# Tuning a minibinder against a phage recombinase

The target was a RecA/RadA family phage recombinase from Acetobacteraceae.

Target sequence: MSVQPVALIPAQAVPGATAALYTAPAGVIARIDSLGVCNVGAVPASVTLYLVPSGSVAGPATATTFGQTVLPGQTWNSPNEIGRVLQPGDAIVAQASASGALTISAGGLLVTVS

Starting minibinder sequence: SMSDEAFEEHKEIKEDQLALMIEAGAPPEAYEIHSSLMQEAHQLMASGRITEAAIDRIVRRLARALLPLDPRQARPLRRLRRLMRRVLNS

The predicted pose of the binder on its target:
Amino acid sequence: MSVQPVALIPAQAVPGATAALYTAPAGVIARIDSLGVCNVGAVPASVTLYLVPSGSVAGPATATTFGQTVLPGQTWNSPNEIGRVLQPGDAIVAQASASGALTISAGGLLVTVS
Amino acid sequence: SMSDEAFEEHKEIKEDQLALMIEAGAPPEAYEIHSSLMQEAHQLMASGRITEAAIDRIVRRLARALLPLDPRQARPLRRLRRLMRRVLNS
């Protein structure tokens, strides 16, 4: 068993279409320790986040953040996913109301089970 | 619990409202009021605790904040009321 601090989601744009940004690999359990969203654009945009168990889909049953508005120049640190655990195959899924406005990053801890 | 269709329609309504607010140059306070009321609507629908009184209050407050910015907000507000009533009656 090993434990490693990592960037679960290295800083990247939140897509306009719903997409997985991190999926825990086989043999890995991940804990989310931070998740932040920054609006680097000129107009307000919102972010929706899901924690999707393996075999499930993004939807109301898996949503953890619903349409959080982030204003230009604002960084929003989500309390909703912190401390949550991803089993192998579980995913962090995200969607932005407008592409190109929001940057997301997430850090956490990987536990390799062997 | 909230159906997939209701969840997606609620998100679409929120995004339409947001687009109109951006076009109108809405002040930061309007975005805060909008976000808070739409989050309350979501929580009530998702938990099954929605009531006719809550629908009326949320839609009235949204209308007060949004219609002065752009009368085109009337359509998403009607969609929101209809959606919330559909969830109430489901």
């Amino acid at each position: 068993m090993s434990v490693q601090p990592v960037a679960l989601i290295p800083a990247q744009a939140v897509p306009g279409a719903t997409a997985a940004l991190y999926t825990a690999p086989a043999g890995v359990i991940a804990r989310i320790d931070s998740l932040g969203v920054c609006n680097v654009g000129a107009v307000p945009a919102s972010v929706t986040l899901y924690l999707v168990p393996s075999g499930s889909v993004a939807g109301p049953a898996t949503a953890t953040t619903f349409g959080q508005t982030v204003l230009p120049g604002q960084t929003w640190n989500s309390p909703n996913e912190i401390g949550r655990v991803l089993q192998p195959g579980d995913a962090i899924v995200a969607q932005a109301s407008a592409s190109g406005a929001l940057t997301i990053s997430a850090g956490g801890l990987l536990v390799t089970v062997s | 619990s909230m159906s997939d269709e209701a969840f997606e329609e609620h998100k679409e309504i929120k995004e339409d409202q947001l687009a109109l607010m951006i076009e109108a140059g809405a002040p930061p306070e309007a975005y805060e009021i909008h976000s808070s009321l739409m989050q309350e609507a979501h929580q009530l629908m998702a938990s099954g605790r929605i009531t006719e009184a809550a629908i009326d209050r949320i839609v009235r407050r949204l209308a007060r904040a949004l219609l002065p910015l752009d009368p085109r907000q009337a359509r998403p507000l009607r969609r929101l009321r209809r959606l919330m009533r559909r969830v109430l009656n489901s």

All structures and binding effects described here were predicted by computer rather than measured.

## Trial 1: H42R

The starting design served as the first reference, meaning the best design so far. H42R put arginine in place of His42, which sat on the binder's second helix and rested against the target's Phe66. Binding-wise, the variant was predicted to be severely impaired, and it was dropped.

No reliable bound arrangement emerged, so there were no new contacts to interpret. A long, positively charged side chain may have been hard to accommodate where a compact ring had been.

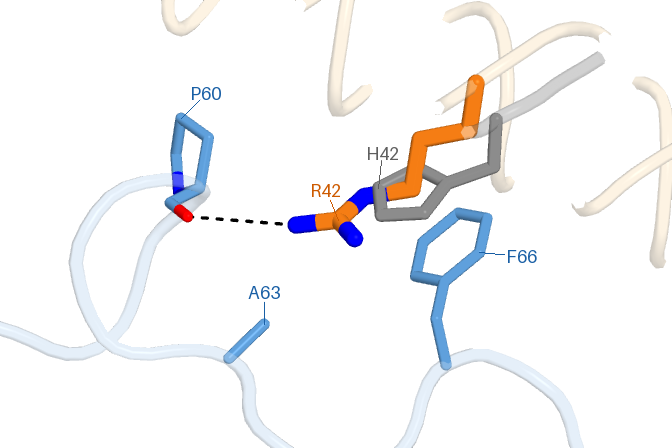
H42R beside target Pro60, Ala63 and Phe66, with the old side chain in gray, the new one in orange and target residues in blue. The close-ups each come from a single predicted structure, whose polar contacts are dashed; the text follows the consensus of the predictions, so the two can differ.

## Trial 2: H10V

His10, on the binder's first helix, also leaned on target Phe66. As for swapping it for valine, the binder ended up with worse predicted binding than the reference, so histidine stayed.

Val10 still touched Phe66, but contacts shifted elsewhere. Binder Lys14 and Ser35 gained hydrogen bonds to the target backbone at Phe66 and Thr69 respectively, binder Tyr31 met Thr69, and binder Glu15 left target Ser97. These changes did not clearly explain the decline, though branched valine may have fitted an aromatic neighbour less well than flat histidine.

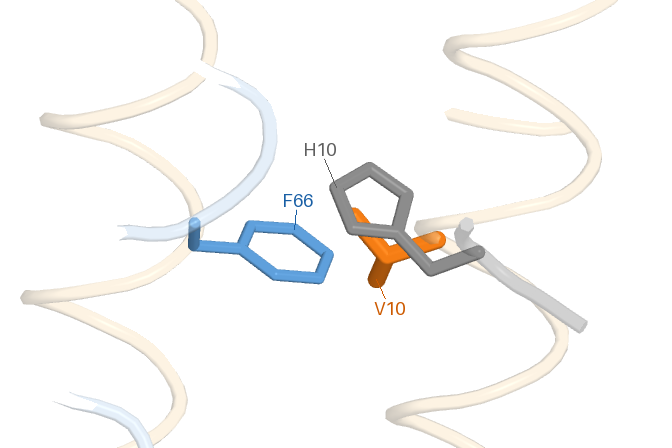
H10V next to the target's Phe66.

## Trial 3: Y31R

Y31R replaced a tyrosine on the binder's second helix that lay against target Pro44 and Leu71. With arginine in place, the binder was predicted to fall far short of the reference, and the substitution was discarded.

The variant could not be placed on the target with confidence. Proline and leucine offer a nonpolar surface, which a broad aromatic ring probably covered better than a flexible chain with a charged tip.

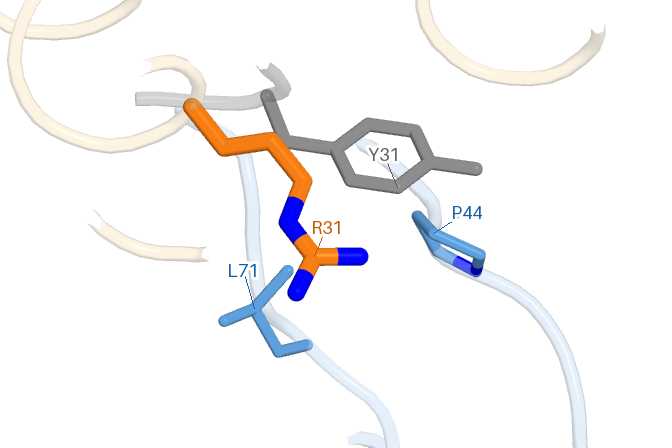
Y31R with target Pro44 and Leu71.

## Trial 4: F7I

Phe7, on the binder's first helix, nestled among target Tyr50, Gly59, Pro60, Ala63 and Phe66. What the change to isoleucine produced was much weaker predicted binding, so Phe7 was retained.

The modelled complex was too uncertain to read. Isoleucine is hydrophobic too, but it is shorter and branches near the backbone, which suggested that this pocket needed the reach and flat shape of the ring.

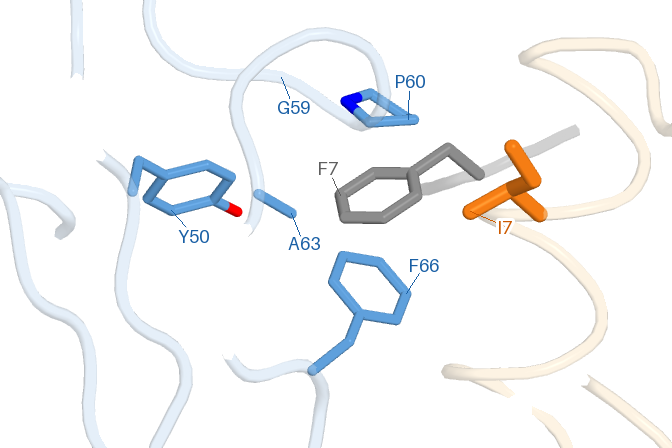
F7I among target Tyr50, Gly59, Pro60, Ala63 and Phe66.

## Trial 5: H10Y

This trial returned to binder His10, next to target Phe66, and introduced tyrosine. The bottom line on H10Y was far poorer predicted binding, and the reference stood.

No trustworthy binding geometry came out of the prediction. Aromatic rings often pair well, but tyrosine is longer than histidine and may have crowded this part of the interface.

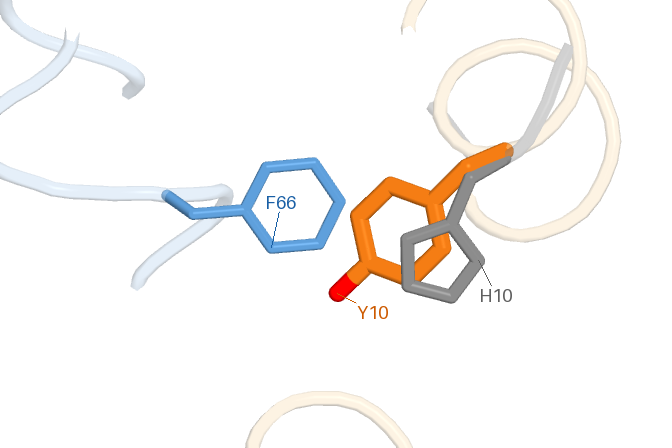
H10Y near target Phe66, with the variant laid onto the earlier design's pose.

## Trial 6: P28L

Pro28, early in the binder's second helix, only grazed target Leu71 before being changed to leucine. Binding-wise, the P28L variant was heavily impaired in the prediction and was set aside.

Its position on the target was uncertain, and so faint an original contact could hardly explain the loss. Proline restricts the backbone and often suits the start of a helix, so its job may have been to shape the binder itself.

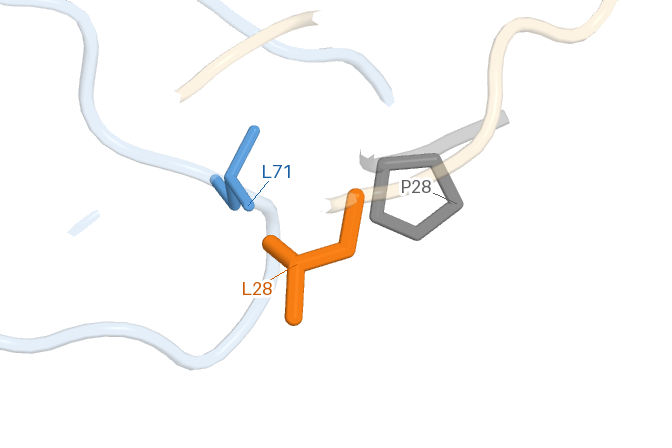
P28L alongside the target's Leu71.

## Trial 7: H42L

Binder His42, a neighbour of target Phe66, was next replaced by nonpolar leucine. As for H42L, the design ended up binding far worse by prediction, and it was not kept.

As with arginine, there was no dependable complex to inspect. Charge could not account for both results. One possibility was that both side chains fitted awkwardly in a space that accepted a thin, polar ring.

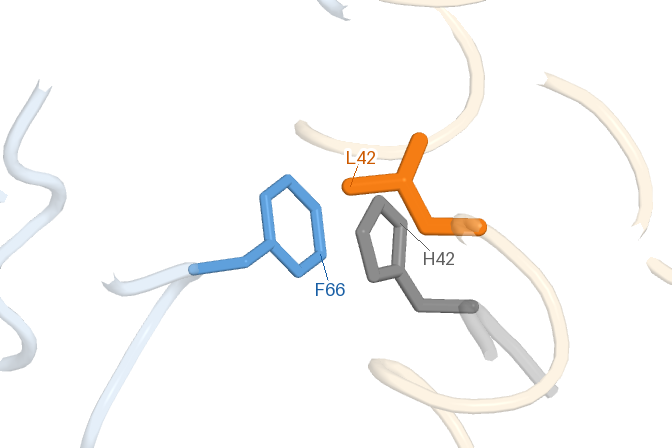
H42L beside the target's Phe66.

## Trial 8: K11D

Lys11, on the binder's first helix, lay along target Phe66 and hydrogen-bonded to target Gln95. With aspartate in its place, the modelled binder appeared to underperform the reference by a wide margin, so lysine remained.

The prediction offered no convincing way for the two proteins to meet. Lysine combines a long hydrocarbon stem with a hydrogen-bond donor at its tip, and short, negatively charged aspartate probably could supply neither function.

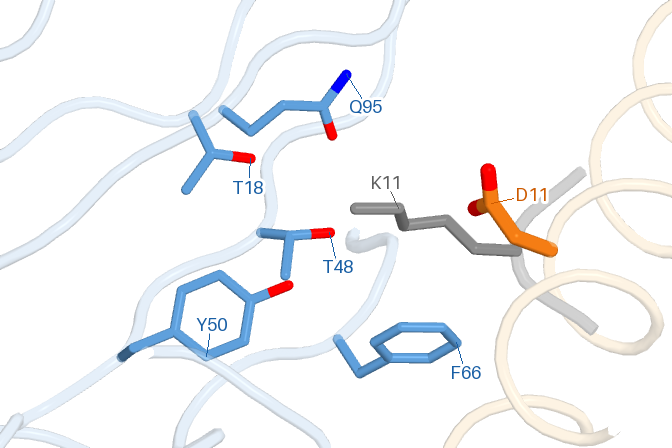
K11D with target Thr18, Thr48, Tyr50, Phe66 and Gln95.

## Trial 9: I22F

Ile22, near the end of the binder's first helix, touched target Val43 and Pro44. What phenylalanine produced here was much tighter predicted binding, and the I22F design became the reference.

Phe22 kept the same two partners. Elsewhere, binder Met2 reached target Pro60, while binder Lys14 and Glu15 both gained hydrogen bonds to target Ser46. The larger ring probably covered the nonpolar loop more fully, and it may have settled the whole helix into a better position.

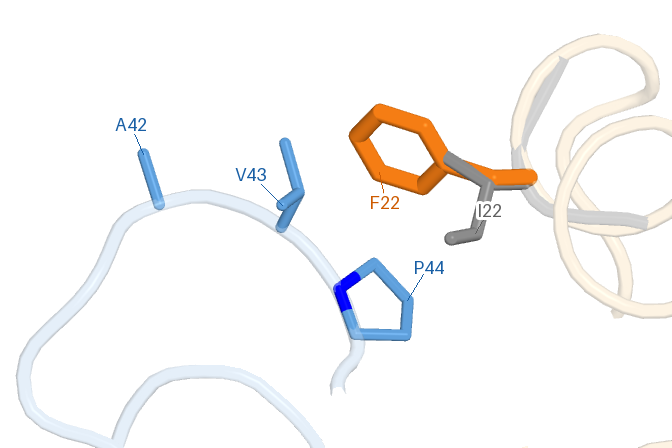
I22F near target Ala42, Val43 and Pro44, with the old binder laid onto the new pose.

## Trial 10: K14A

In the new reference, Lys14 on the binder's first helix touched target Gly67 and hydrogen-bonded to its backbone, as well as to target Ser46 and Thr69. K14A cut the side chain back to a methyl group. The bottom line was improved predicted binding, and K14A was carried forward with I22F.

Ala14 merely brushed target Phe66, and binder Glu15 lost its bond to Ser46. However, binder Leu18 gained contact with target Ala45, and binder Tyr31 with Thr69. Removing lysine may have let these neighbours sit closer. Its hydrogen bonds may also have failed to repay the cost of pinning down a flexible, charged chain and stripping away its water.

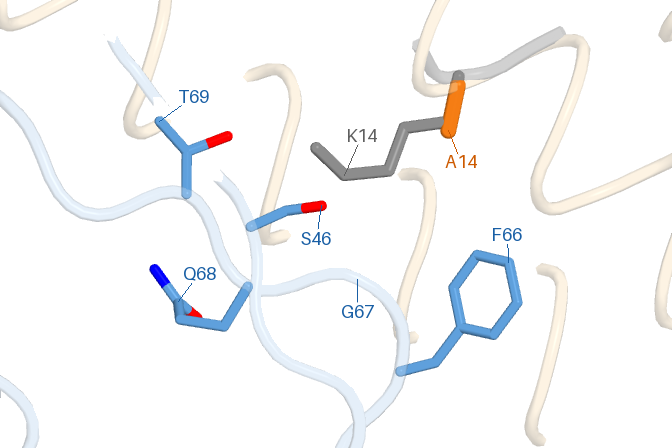
K14A with target Ser46, Phe66, Gly67, Gln68 and Thr69.

## Trial 11: A46F

Ala46, on the binder's second helix, made only glancing contact with target Pro60 and was enlarged to phenylalanine. Binding-wise, the A46F variant was computed to be strongly impaired, and it was dropped.

The ring did reach target Pro60 and Ala61. But binder Gln39 traded its hydrogen bonds to the target backbone at Thr64 and Phe66 for one to Gln68, and binder His42 lost its bond to the Pro60 backbone. The added bulk probably nudged the helix out of register with this loop.

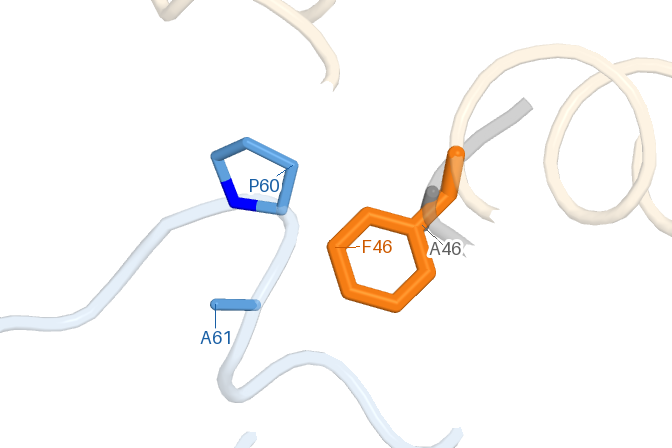
A46F next to target Pro60 and Ala61.

## Trial 12: F7W

Tryptophan replaced binder Phe7 in the pocket formed by target Tyr50, Gly59, Pro60, Ala63 and Phe66. As for F7W, the binder ended up with far worse predicted binding, leaving the reference unchanged.

Trp7 gained target Thr48 and lost Gly59. Binder Ala14 met Phe66 and binder Gln39 bonded to target Gln68, but binder Leu18 left target Thr69. Hydrogen bonds from binder Gln39 and His42 to the target backbone at Thr64 and Pro60 also disappeared. Together with F7I, this suggested a pocket closely matched to phenylalanine.

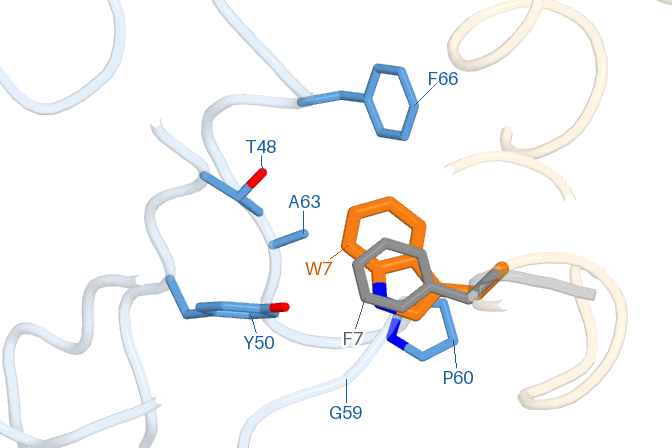
F7W among target Thr48, Tyr50, Gly59, Pro60, Ala63 and Phe66.

## Trial 13: L18E

Leu18, on the binder's first helix, rested on target Pro44, Ala45 and Thr69. With glutamate in its place, the binder was predicted to outbind the reference, so L18E joined the retained substitutions.

Glu18 preserved those contacts and added a hydrogen bond to Thr69, while binder Ser35 gained contact with target Gln68. Glutamate seemed to suit this mixed surface, with its carbon stem lying against the target and its carboxylate accepting a bond from the threonine hydroxyl.

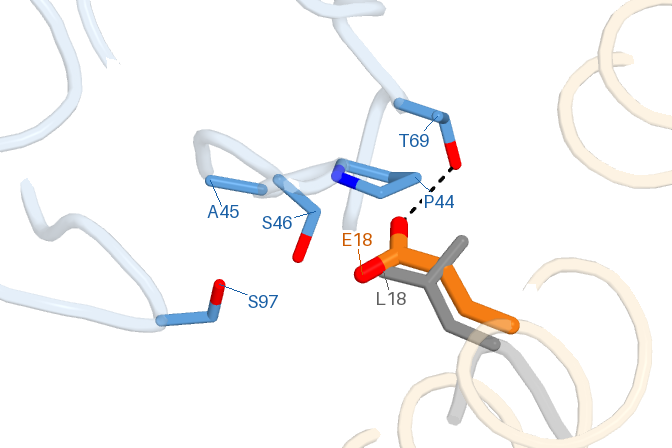
L18E with target Pro44, Ala45, Ser46, Thr69 and Ser97.

## Trial 14: Y31N

Binder Tyr31 now spanned target Pro44, Thr69 and Leu71, and it was exchanged for asparagine. What Y31N produced was weaker predicted binding, so tyrosine stayed.

Asn31 held on to Leu71 alone. Binder Ser35 gained a hydrogen bond to target Gln68, but binder Glu18 lost touch with target Ala45. The small polar side chain apparently could not bridge the patch, which agreed with the arginine result in pointing to a need for a broad ring.

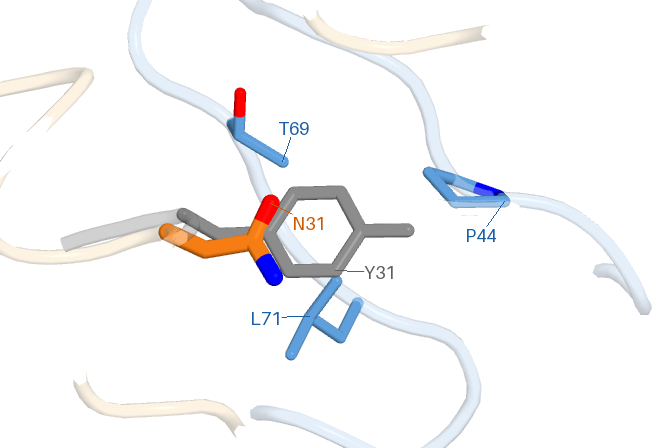
Y31N beside target Pro44, Thr69 and Leu71.

## Trial 15: S35T

Ser35, on the binder's second helix, touched target Gln68 and hydrogen-bonded to the backbone of target Thr69. Threonine added a single methyl group. The bottom line on S35T was poorer predicted binding, and it was not adopted.

Thr35 still touched Gln68 but bonded to the Thr69 side chain instead. Binder Gln39 gained contact with target Phe66 and a hydrogen bond to Gln68, while binder Glu18, Tyr31 and Met38 parted from target Ala45, Thr69 and Phe66 respectively. Even one extra methyl may have been enough to disturb the surrounding fit.

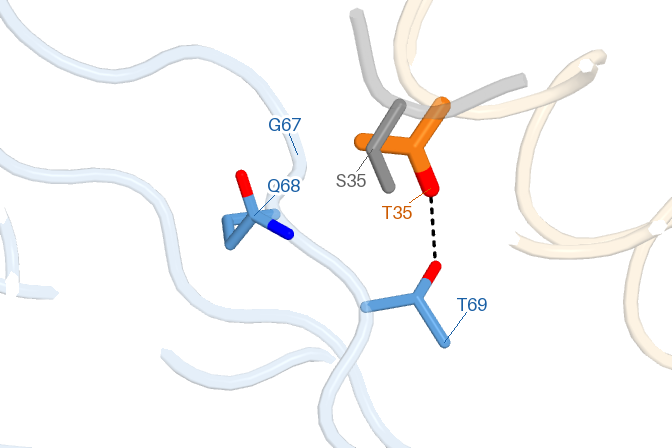
S35T with target Gly67, Gln68 and Thr69.

## Trial 16: H10V

Valine again replaced binder His10, still beside target Phe66, this time in the K14A+L18E+I22F background. Binding-wise, the variant was predicted to be greatly impaired, and histidine was kept.

Val10 maintained the Phe66 contact. Binder Glu18 left target Pro44 and bonded to Ser97, binder Ser35 left target Gln68 and bonded to the Gly67 backbone, and binder Gln39 met Phe66 as binder Met38 lost it. As in trial 2, new hydrogen bonds apparently did not compensate for a poorer fit.

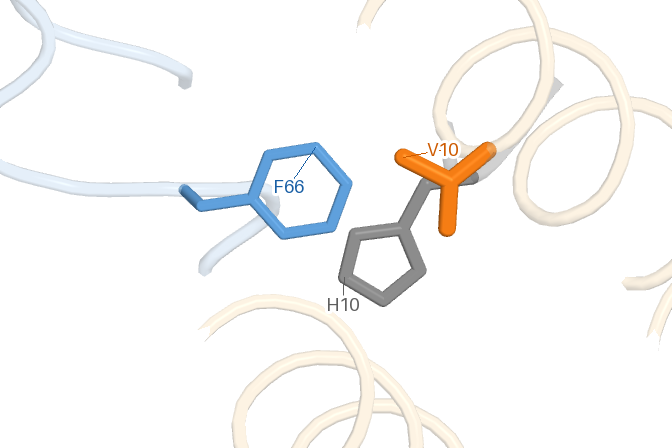
H10V in the later background, beside target Phe66.

## Trial 17: E18V

Binder Glu18, which touched target Pro44, Ala45 and Thr69 and hydrogen-bonded to the last of these, was changed to valine. With E18V in place, the modelled binder appeared roughly to match the reference, which therefore kept glutamate.

Val18 only skimmed Pro44 and Thr69, so the contacts did not explain the tie. The result cautioned against crediting the gain from L18E to its hydrogen bond alone. Removing an imperfectly fitting leucine may have mattered too.

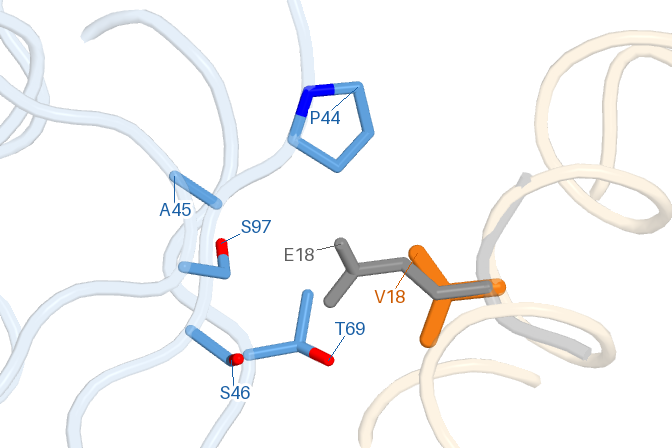
E18V with target Pro44, Ala45, Ser46, Thr69 and Ser97.

## Trial 18: H42S

Binder His42 now touched target Pro60 and Phe66 and hydrogen-bonded to the Pro60 backbone. What the switch to serine produced was essentially unaltered predicted binding, and the reference stood.

Ser42 retained only Phe66, but binder Gln39 gained contact with target Thr65, and binder Ala46 with Pro60. A small polar residue may have let its neighbours compensate in a way that arginine and leucine did not. Those two were tried in the starting design, however, so the background could also have contributed.

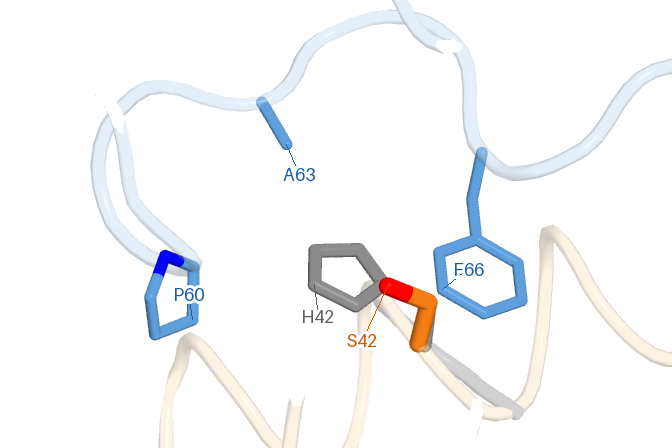
H42S near target Pro60, Ala63 and Phe66.

## The best design

The best design was K14A+L18E+I22F, reached in trial 13. It had a confidently modelled interface and was predicted to bind far better than the starting design.

Final sequence: SMSDEAFEEHKEIAEDQEALMFEAGAPPEAYEIHSSLMQEAHQLMASGRITEAAIDRIVRRLARALLPLDPRQARPLRRLRRLMRRVLNS

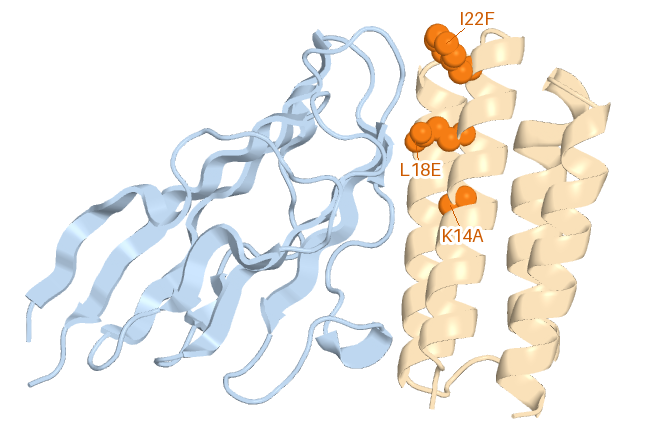
The whole final complex, with the target in pale blue, the binder in pale orange and side chains that differ from the start as orange spheres.

## What this target wants from a binder

The predictions favored aromatic rings on two patches. One was the target pocket around Tyr50, Pro60 and Phe66, where binder Phe7 did far better than isoleucine or tryptophan. The other was the surface of target Val43, Pro44 and Leu71, covered by binder Phe22 and Tyr31. Phenylalanine was preferred to isoleucine at position 22, and tyrosine to arginine or asparagine at 31.

Around target Phe66, the predictions favored keeping binder His10 and Lys11, the latter also reaching target Gln95. Binder Met38 and Gln39 contacted this region too, though neither was varied. Binder position 42 accepted histidine or serine, both compact and polar.

Between the patches, modest side chains on the binder did best: alanine at 14, serine at 35, and glutamate or valine at 18. The changes to avoid were added bulk at binder positions 35 and 46, arginine or leucine at 42, aspartate at 11, and leucine in place of Pro28. Overall, predicted binding seemed to depend more on how well each side chain fitted its space than on adding hydrogen bonds.